# Mutating a minibinder against a CBS domain protein

The starting design is a 93-residue minibinder that sets three helices and an acidic loop against a CBS domain-containing protein from the Bacteroidota/Chlorobiota group. All structures and outcomes here are computed predictions, untested by experiment.

Target: MVKSFQGVRVVESKKSTAPILVKDHMSTNLVTFKPSDSIDHVLDMLTKRKISGAPVVDNLGHLVGIISEVDCLKEIIKGKYSNTPKFPGLVEEHMTKDVITMSPDMTLFDAAQKFLELKIRRFPVLQDGFLVGQISLSDVIRAFPKLQATTW

Starting binder: KKYRKYRNYDYYDYDDDDDDWDYEELKEQIRLAKLFLKYLKKKAKKSKGGEKKELKSKAKLIKALLEELKSMKKKAERRYRYYYRRRRRRRRQ

The two are predicted to dock like this:
Amino acid sequence: MVKSFQGVRVVESKKSTAPILVKDHMSTNLVTFKPSDSIDHVLDMLTKRKISGAPVVDNLGHLVGIISEVDCLKEIIKGKYSNTPKFPGLVEEHMTKDVITMSPDMTLFDAAQKFLELKIRRFPVLQDGFLVGQISLSDVIRAFPKLQATTW
Amino acid sequence: KKYRKYRNYDYYDYDDDDDDWDYEELKEQIRLAKLFLKYLKKKAKKSKGGEKKELKSKAKLIKALLEELKSMKKKAERRYRYYYRRRRRRRRQ
């Protein structure tokens, strides 16, 4: 379970009648990791996929954290002193557990406002603790033609 | 420039498509956003009460997104001008 769901703001009647929701535009083909993955594995995968970080999920698909390339690099640099060649460190030891997320039922207008107010460019999307996707500012921008086509 | 207090800002600060936006695509998105902003303002003038307030709020949001798009276009334009200058120098030889 994510340690701080207080960063997840779920408003029960926030969803309007608008048909343009986060779940309709989010990415669902995600790179994720397990808490038991090694930092070496994470860094290799992030480098190969050219991404800066990814969600960490348990065996049931619950979001338990996020891990970044910077997290991995910091540990590798510190690990020069540890001399532990077979167990360089686990994701769960270095991941961020307090994760800010979005609901799949948020409108894209509400999502856009959150991106601009928080000055960040992507969020994991959770439904009942399960990781269901990831939404980025680019996803919102690409939806502009559809927002214009929808009568208000 | 103040760093945000969110832990692991490196994860949140990346958008997988940031480096894939080209200059011409950004110009088109800016054009579309301007048209949408004009539509919202026009409709707000014809509206009253809560609907007018909501439309003005959405117009303010689209204006903020438009400024973000313009910033992205300037970054892409610098890359484009660098590439264009290199091509011009080679042609003049």
């Amino acid at each position: 379970m994510v340690k701080s769901f207080q960063g997840v703001r779920v408003v029960e009647s926030k969803k309007s009648t608008a048909p343009i929701l986060v779940k309709d535009h989010m990415s669902t083909n995600l790179v994720t990791f397990k808490p038991s993955d090694s930092i070496d594995h994470v860094l290799d995968m992030l480098t190969k996929r050219k991404i800066s970080g990814a969600p960490v999920v348990d065996n049931l698909g619950h979001l338990v954290g996020i891990i970044s390339e910077v997290d991995c690099l910091k540990e590798i640099i510190k690990g020069k002193y540890s001399n532990t060649p077979k167990f360089p460190g686990l994701v769960e030891e270095h991941m961020t557990k307090d994760v800010i997320t979005m609901s799949p039922d948020m409108t894209l207008f509400d999502a856009a406002q959150k991106f601009l107010e928080l000055k960040i460019r992507r969020f994991p999307v959770l439904q009942d603790g399960f990781l269901v996707g990831q939404i980025s500012l680019s996803d919102v921008i690409r939806a502009f033609p559809k927002l214009q086509a929808t009568t208000w | 420039k103040k760093y945000r207090k969110y832990r692991n800002y490196d994860y949140y600060d990346y958008d997988d498509d940031d480096d894939d936006w080209d200059y011409e695509e950004l110009k088109e998105q800016i054009r579309l956003a301007k048209l949408f902003l004009k539509y919202l303002k026009k409709k707000a003038k014809k509206s009253k009460g809560g609907e007018k307030k909501e439309l003005k709020s959405k117009a303010k949001l689209i204006k903020a997104l438009l400024e973000e798009l313009k910033s992205m276009k300037k970054k892409a334009e610098r890359r484009y001008r660098y590439y264009y200058r290199r091509r011009r120098r080679r042609r003049r030889q």

Residues are the binder's unless marked as the target's. In helix 1, Tyr11 and Tyr12 lie against target Ile66 and Arg122. Helices 2 and 3 cover a hydrophobic surface around target Phe109, Ile141 and Phe144. This design is the first incumbent, or best so far.

## Trial 1

Asp10 in helix 1 contacts target Ser52 and Val70; Gln29 in helix 2 grazes the hydrophobic surface. Does p.Asp10Gly + p.Gln29Tyr enhance predicted affinity?

Result: Yes, and it becomes the incumbent. Gly10 keeps the backbone hydrogen bond to target Ser52, while Tyr29 rests on target Ile141 and Pro145. Burying more nonpolar surface may help, though neither mutation is tested alone.

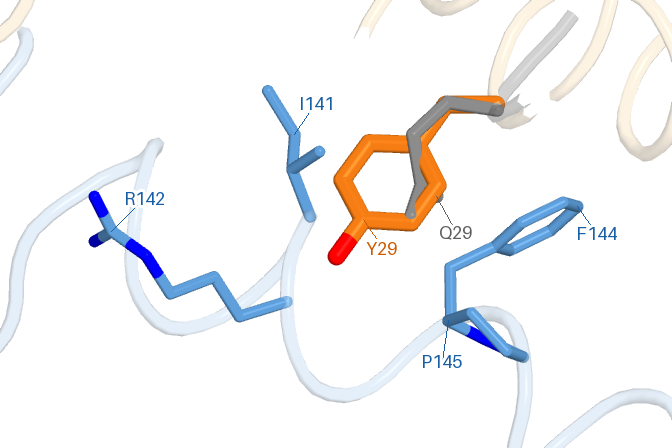
The p.Gln29Tyr site, old side chain gray and new orange, with target Ile141, Arg142, Phe144 and Pro145 in blue. In every panel, a dashed line is a polar contact in that particular model; the text follows the consensus of the predictions, so the two can differ.

## Trial 2

Tyr11 nestles among target Gly53, Ile66 and Pro124, loop residue Asp17 skims target Ser138, and Phe36 in helix 2 meets target Phe144 and Gln148. Would p.Tyr11Met + p.Asp17Tyr + p.Phe36Met bind more weakly or more strongly?

Result: More weakly, by prediction. The pose shifts, Met11 and Tyr17 find no stable partner, and Met36 exchanges target Phe144 for Trp152. Losing two fitted aromatic rings is a plausible cause.

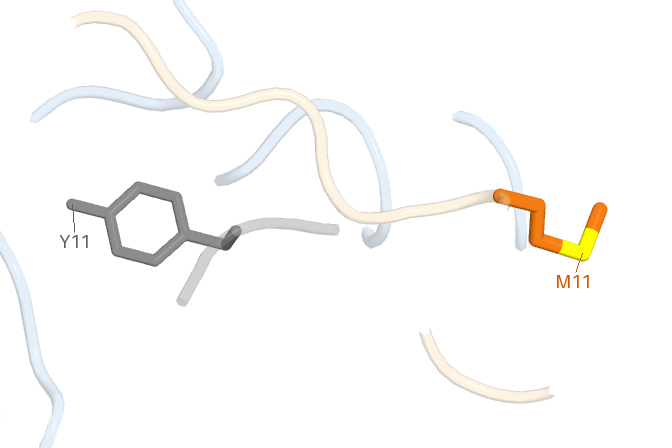
The p.Tyr11Met site, old binder overlaid on the new pose, with no target residue near enough to draw.

## Trial 3

Asn8, just before helix 1, hydrogen-bonds to target Ser68, Asp71 and Thr96. Leu35 has no stable contact, and Leu65 in helix 3 covers target Ile141 and Phe144. Would p.Asn8Gln + p.Leu35Phe + p.Leu65His lose grip?

Result: Yes, its modelled grip loosens. In a different pose, Gln8 grazes target Val70, Phe35 reaches target Phe144, and His65 meets target Leu116 and Glu117. Polar histidine may suit the hydrophobic surface poorly.

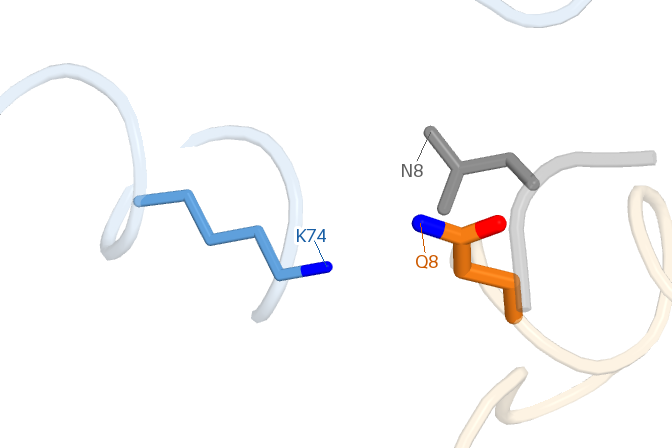
The p.Asn8Gln site with target Lys74, old binder overlaid on the new pose.

## Trial 4

Asn8 makes those same hydrogen bonds, Tyr14 touches target Ser52, and Ala33 meets target Phe144. Does binding survive p.Asn8Ser + p.Tyr14Glu + p.Ala33Gly intact?

Result: No, it is predicted to weaken. Ser8 hydrogen-bonds only to target Asp71, Glu14 adds a backbone bond to target Arg122, and Gly33 scarcely reaches the surface. Glycine may also destabilize helix 2.

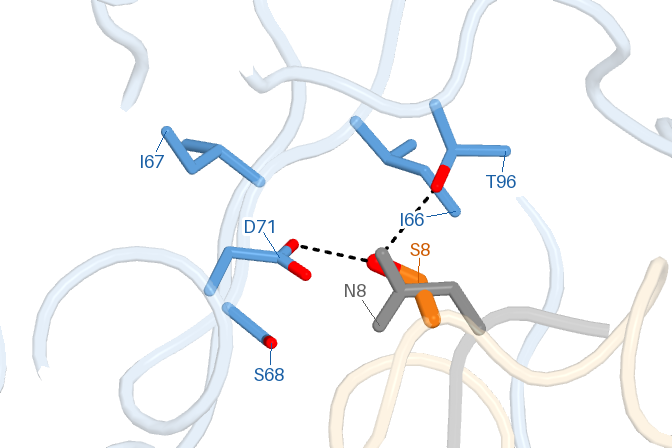
The p.Asn8Ser site with target Ile66, Ser68, Asp71 and Thr96.

## Trial 5

In the acidic loop, Tyr14 touches target Ser52, Asp15 has no stable partner, and Trp21 lies on target Ser138, Ile141 and Arg142. Does p.Tyr14Ala + p.Asp15Tyr + p.Trp21Leu enhance predicted affinity?

Result: Yes, and all three carry forward. Ala14 meets target Arg122, Tyr15 makes only glancing contact, and Leu21 retains tryptophan's packing without its hydrogen bond. Asp19 gains hydrogen bonds to target Ser136 and Ser138, suggesting a better-seated loop.

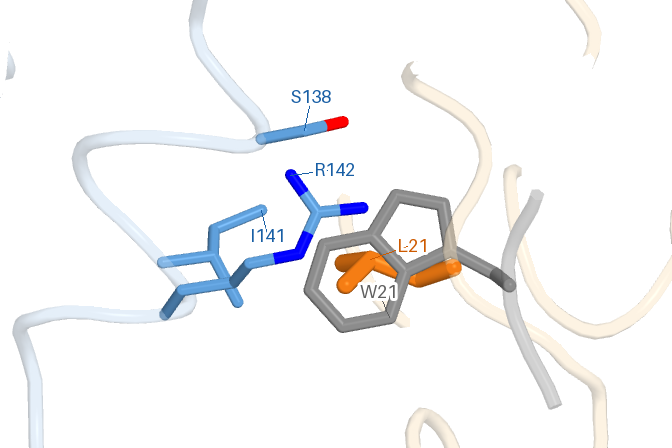
The p.Trp21Leu site with target Ser138, Ile141 and Arg142.

## Trial 6

Arg4 has no stable contact, Ala14 touches target Arg122, and Leu32 leans on target Phe144. Would p.Arg4Leu + p.Ala14Arg + p.Leu32Gln bind more weakly or more strongly?

Result: Probably neither; predicted binding is roughly equal, and the incumbent stays. Leu4 remains unengaged and Arg14 meets target Ser52. Gln32 still covers target Phe144, which may explain the tolerance.

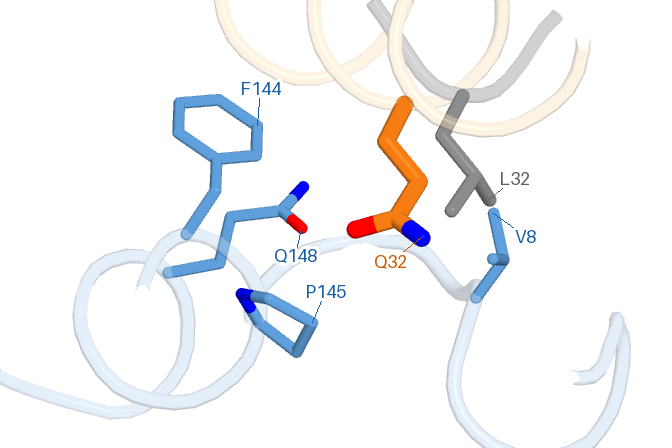
The p.Leu32Gln site with target Val8, Phe144, Pro145 and Gln148.

## Trial 7

Gly10 hydrogen-bonds to target Ser52 and Tyr11 to target Gln134, while Ala33 brushes target Phe144. Would p.Gly10Thr + p.Tyr11Phe + p.Ala33Lys lose grip?

Result: Yes, its computed grip loosens. Phe11 stays seated without the hydroxyl's bond, and Lys33 bonds to the backbone of target Ile141. Both Thr10 and Asp16 lose hydrogen bonds to target Ser52, a possible source of the decline.

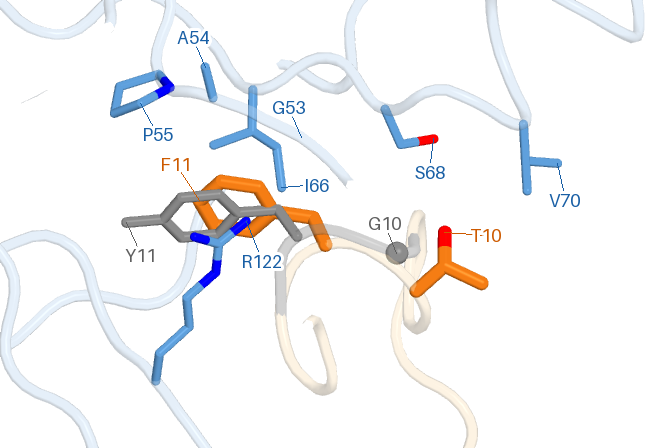
The p.Gly10Thr + p.Tyr11Phe sites with target Gly53, Ile66, Val70 and Arg122.

## Trial 8

Leu21 rests against target Ser138, Ile141 and Arg142. In helix 3, Lys58 touches target Trp152 and Ala64 skims target Leu116. Does binding survive p.Leu21Ser + p.Lys58Leu + p.Ala64Leu intact?

Result: No, predicted binding weakens sharply. No reliable pose emerges, so contacts cannot explain the loss.

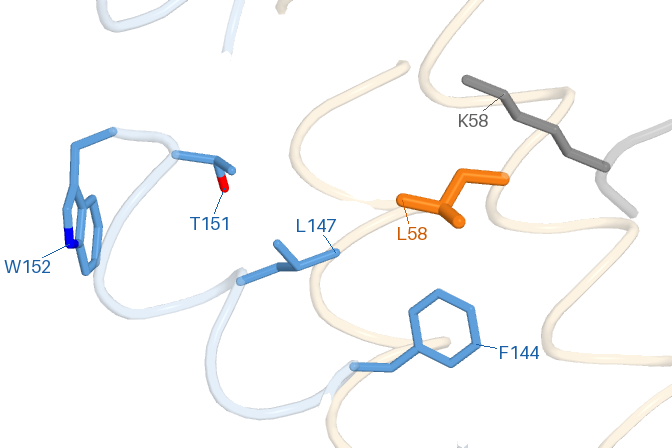
The p.Lys58Leu site with target Phe144, Leu147, Thr151 and Trp152.

## Trial 9

Tyr12 lies among target Ile66, Ile100 and Ile120, Phe36 against target Phe144, Gln148 and Trp152, and Leu61 against target Phe109, Ala112 and Gln113. Does p.Tyr12Leu + p.Phe36Tyr + p.Leu61Pro enhance predicted affinity?

Result: No, it is greatly diminished, and the binder cannot be placed with confidence. Proline may disrupt helix 3, although the other mutations could contribute.

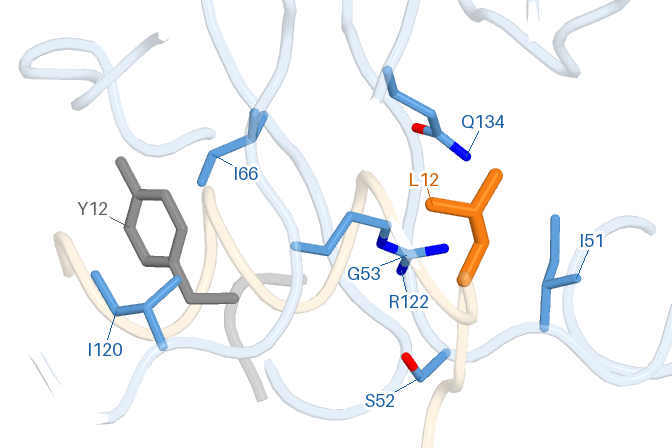
The p.Tyr12Leu site, variant overlaid on the earlier pose, with target Ile66, Ile120 and Arg122.

## Trial 10

In helix 1, Tyr9 lacks stable contacts, Tyr11 fills its pocket by target Gly53 and Pro124, and Asp13 grazes target Arg121. Would p.Tyr9Thr + p.Tyr11Gln + p.Asp13Tyr bind more weakly or more strongly?

Result: Weaker binding is expected. The pose shifts: Gln11 takes Tyr12's place beside target Ile100, Tyr13 meets target Val70, and Thr9 stays free. The pocket seems to need a ring to hold this helix in register.

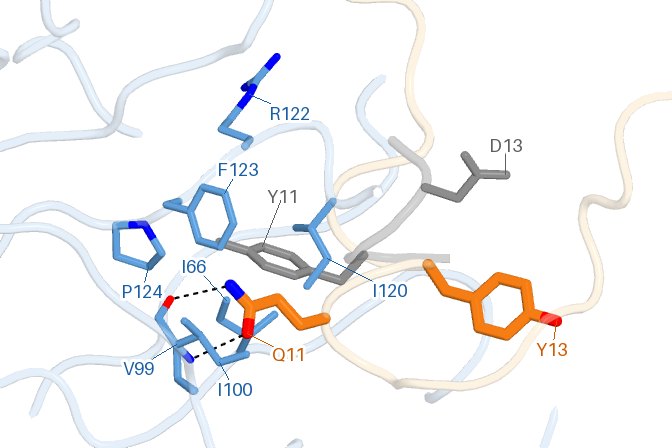
The p.Tyr11Gln + p.Asp13Tyr sites with target Ile66, Ile100 and Ile120, old binder overlaid on the new pose.

## Trial 11

Phe36 contacts target Phe144, Gln148 and Trp152, while Glu68 in helix 3 forms a salt bridge with target Arg121. Would p.Phe36Gln + p.Glu68His lose grip?

Result: Yes, its predicted grip loosens greatly. Gln36 keeps the same neighbors, and His68 replaces the bridge with a hydrogen bond. Poorer nonpolar burial at position 36 may matter, as may rearranged contacts in the acidic loop.

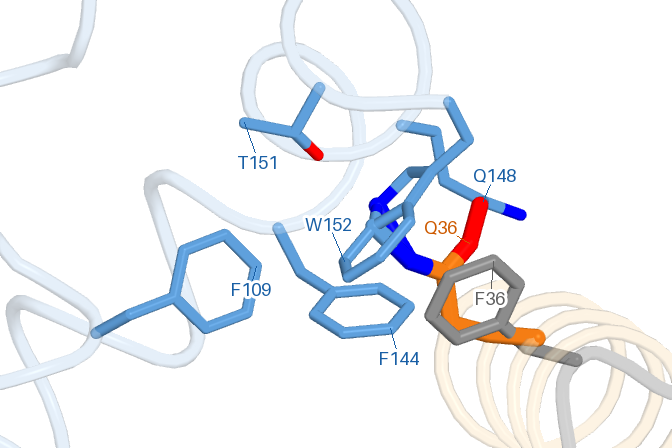
The p.Phe36Gln site with target Phe109, Phe144, Gln148 and Trp152.

## Trial 12

Along helix 2, Leu35 and Tyr39 lack stable contacts, while Phe36 meets target Phe144, Gln148 and Trp152. Does binding survive p.Leu35Asn + p.Phe36Trp + p.Tyr39Phe intact?

Result: Yes, and predicted binding improves greatly, giving a new incumbent. Trp36 spans target Phe109, Phe144, Leu147 and Gln148 and hydrogen-bonds to target Thr151. Phe39 reaches target Thr151 and Trp152; Asn35 stays free. Tryptophan's broad ring and NH donor plausibly suit this site, though the gain belongs to the trio.

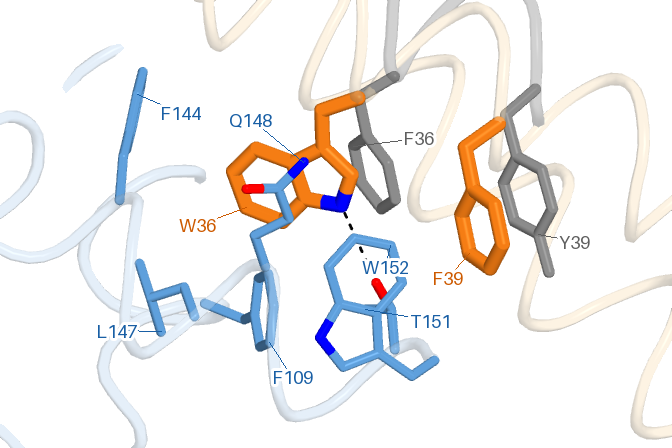
The p.Phe36Trp + p.Tyr39Phe sites with target Phe109, Phe144, Thr151 and Trp152.

## Trial 13

Tyr11 hydrogen-bonds to target Gln134 from its pocket, and Asp18 brushes target Arg142. Does p.Tyr11Phe + p.Asp18Gly enhance predicted affinity?

Result: No, it is comparable, so the incumbent stays. Phe11 retains most of the packing, and Gly18 remains peripheral. The ring apparently matters more than its hydroxyl, which points to the other mutations in trial 7.

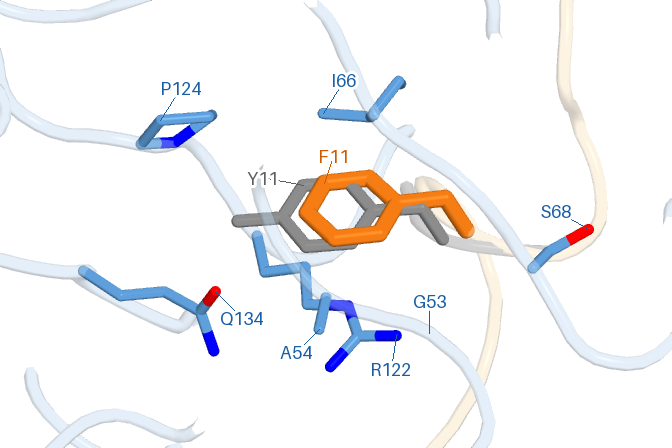
The p.Tyr11Phe site with target Ile66, Arg122, Pro124 and Gln134.

## Trial 14

Leu32 covers target Phe144, Pro145 and Gln148, Asn35 is free, and Phe39 touches target Thr151 and Trp152. Would p.Leu32Lys + p.Asn35Ala + p.Phe39Tyr bind more weakly or more strongly?

Result: More weakly, as modelled. Lys32 makes only glancing contact, Ala35 stays free, and Tyr39 keeps only target Trp152. Trp36 also loses its hydrogen bond. A charge at position 32 may fit this nonpolar patch less well than leucine or neutral glutamine.

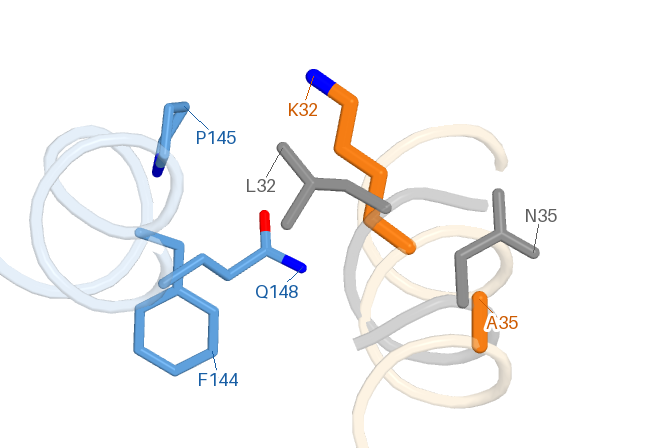
The p.Leu32Lys + p.Asn35Ala sites with target Phe144, Pro145 and Gln148.

## Trial 15

Lys1 skims target Leu118, Asn8 contacts target Ile66 and Thr96, and Phe39 touches target Thr151 and Trp152. Would p.Lys1Val + p.Asn8Gln + p.Phe39Asn lose grip?

Result: No, its predicted grip is about the same, and the incumbent stays. Val1 is free, Gln8 grazes target Ile120, and Asn39 keeps target Trp152. Glu68 loses its salt bridge, suggesting that this bridge, Asn8 and the ring at 39 are dispensable here.

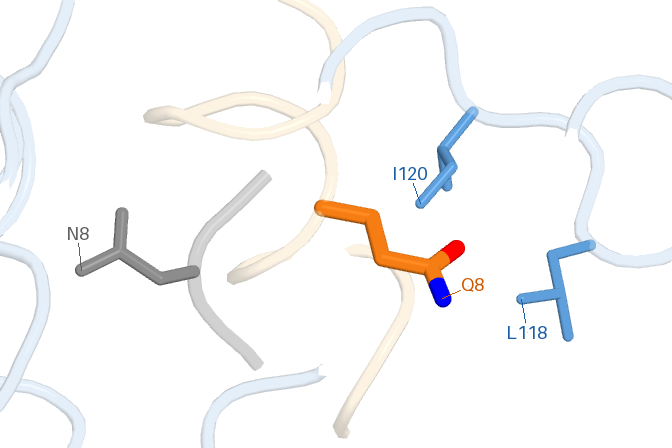
The p.Asn8Gln site with target Leu118 and Ile120, old binder overlaid on the new pose.

## Trial 16

Tyr3 lies on target Leu118 and Lys119, Asp16 hydrogen-bonds to target Ser52 and pairs with target Arg122, and Ala64 brushes target Leu116. Does binding survive p.Tyr3Met + p.Asp16Ser + p.Ala64Val intact?

Result: No, predicted binding weakens sharply. Val64 settles against target Leu116, but Met3 and Ser16 disengage, the pose shifts, and Tyr11 loses some pocket contacts. Tyr3, Asp16 or both may brace helix 1.

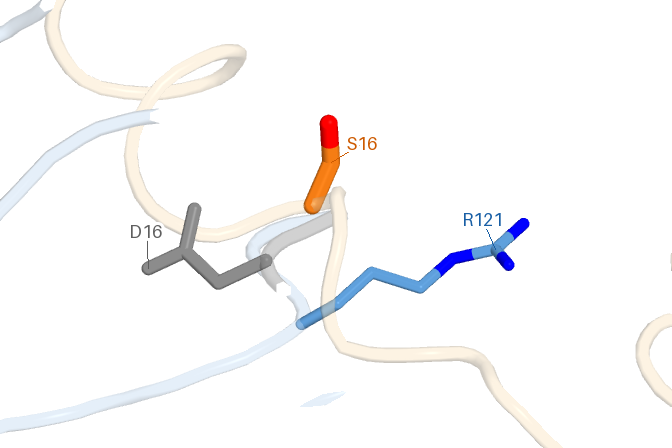
The p.Asp16Ser site with target Arg121, old binder overlaid on the new pose.

## What does this target want?

The best design comes from trial 12 and also carries the mutations of trials 1 and 5. It is predicted to bind far better than the start, with a confidently modelled interface.

Final binder: KKYRKYRNYGYYDAYDDDDDLDYEELKEYIRLAKNWLKFLKKKAKKSKGGEKKELKSKAKLIKALLEELKSMKKKAERRYRYYYRRRRRRRRQ

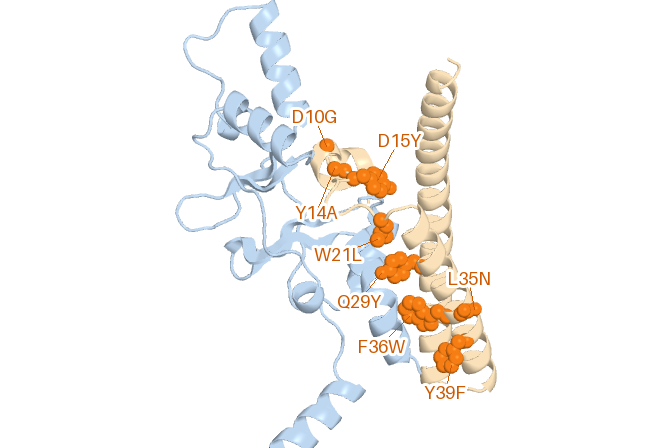
The final complex, target pale blue and binder pale orange, with side chains that differ from the start as orange spheres.

The predictions favor two aromatic anchors: tyrosine or phenylalanine at 11, beside target Ile66 and Pro124, and tryptophan at 36, near target Phe144 and Thr151. Tyr3, Tyr12 and an acidic Asp16 appear to support the first, while Asp19 secures the loop. Nonpolar packing from Leu21, Tyr29, Leu32, Leu61 and Leu65 covers the hydrophobic surface.

Because mutations always come in groups, these assignments are inferences. The predictions disfavor variants that remove the ring at 11 or 36, strip Tyr3 and Asp16 together, place lysine at 32 or polar residues at 21 or 65, or put proline into helix 3.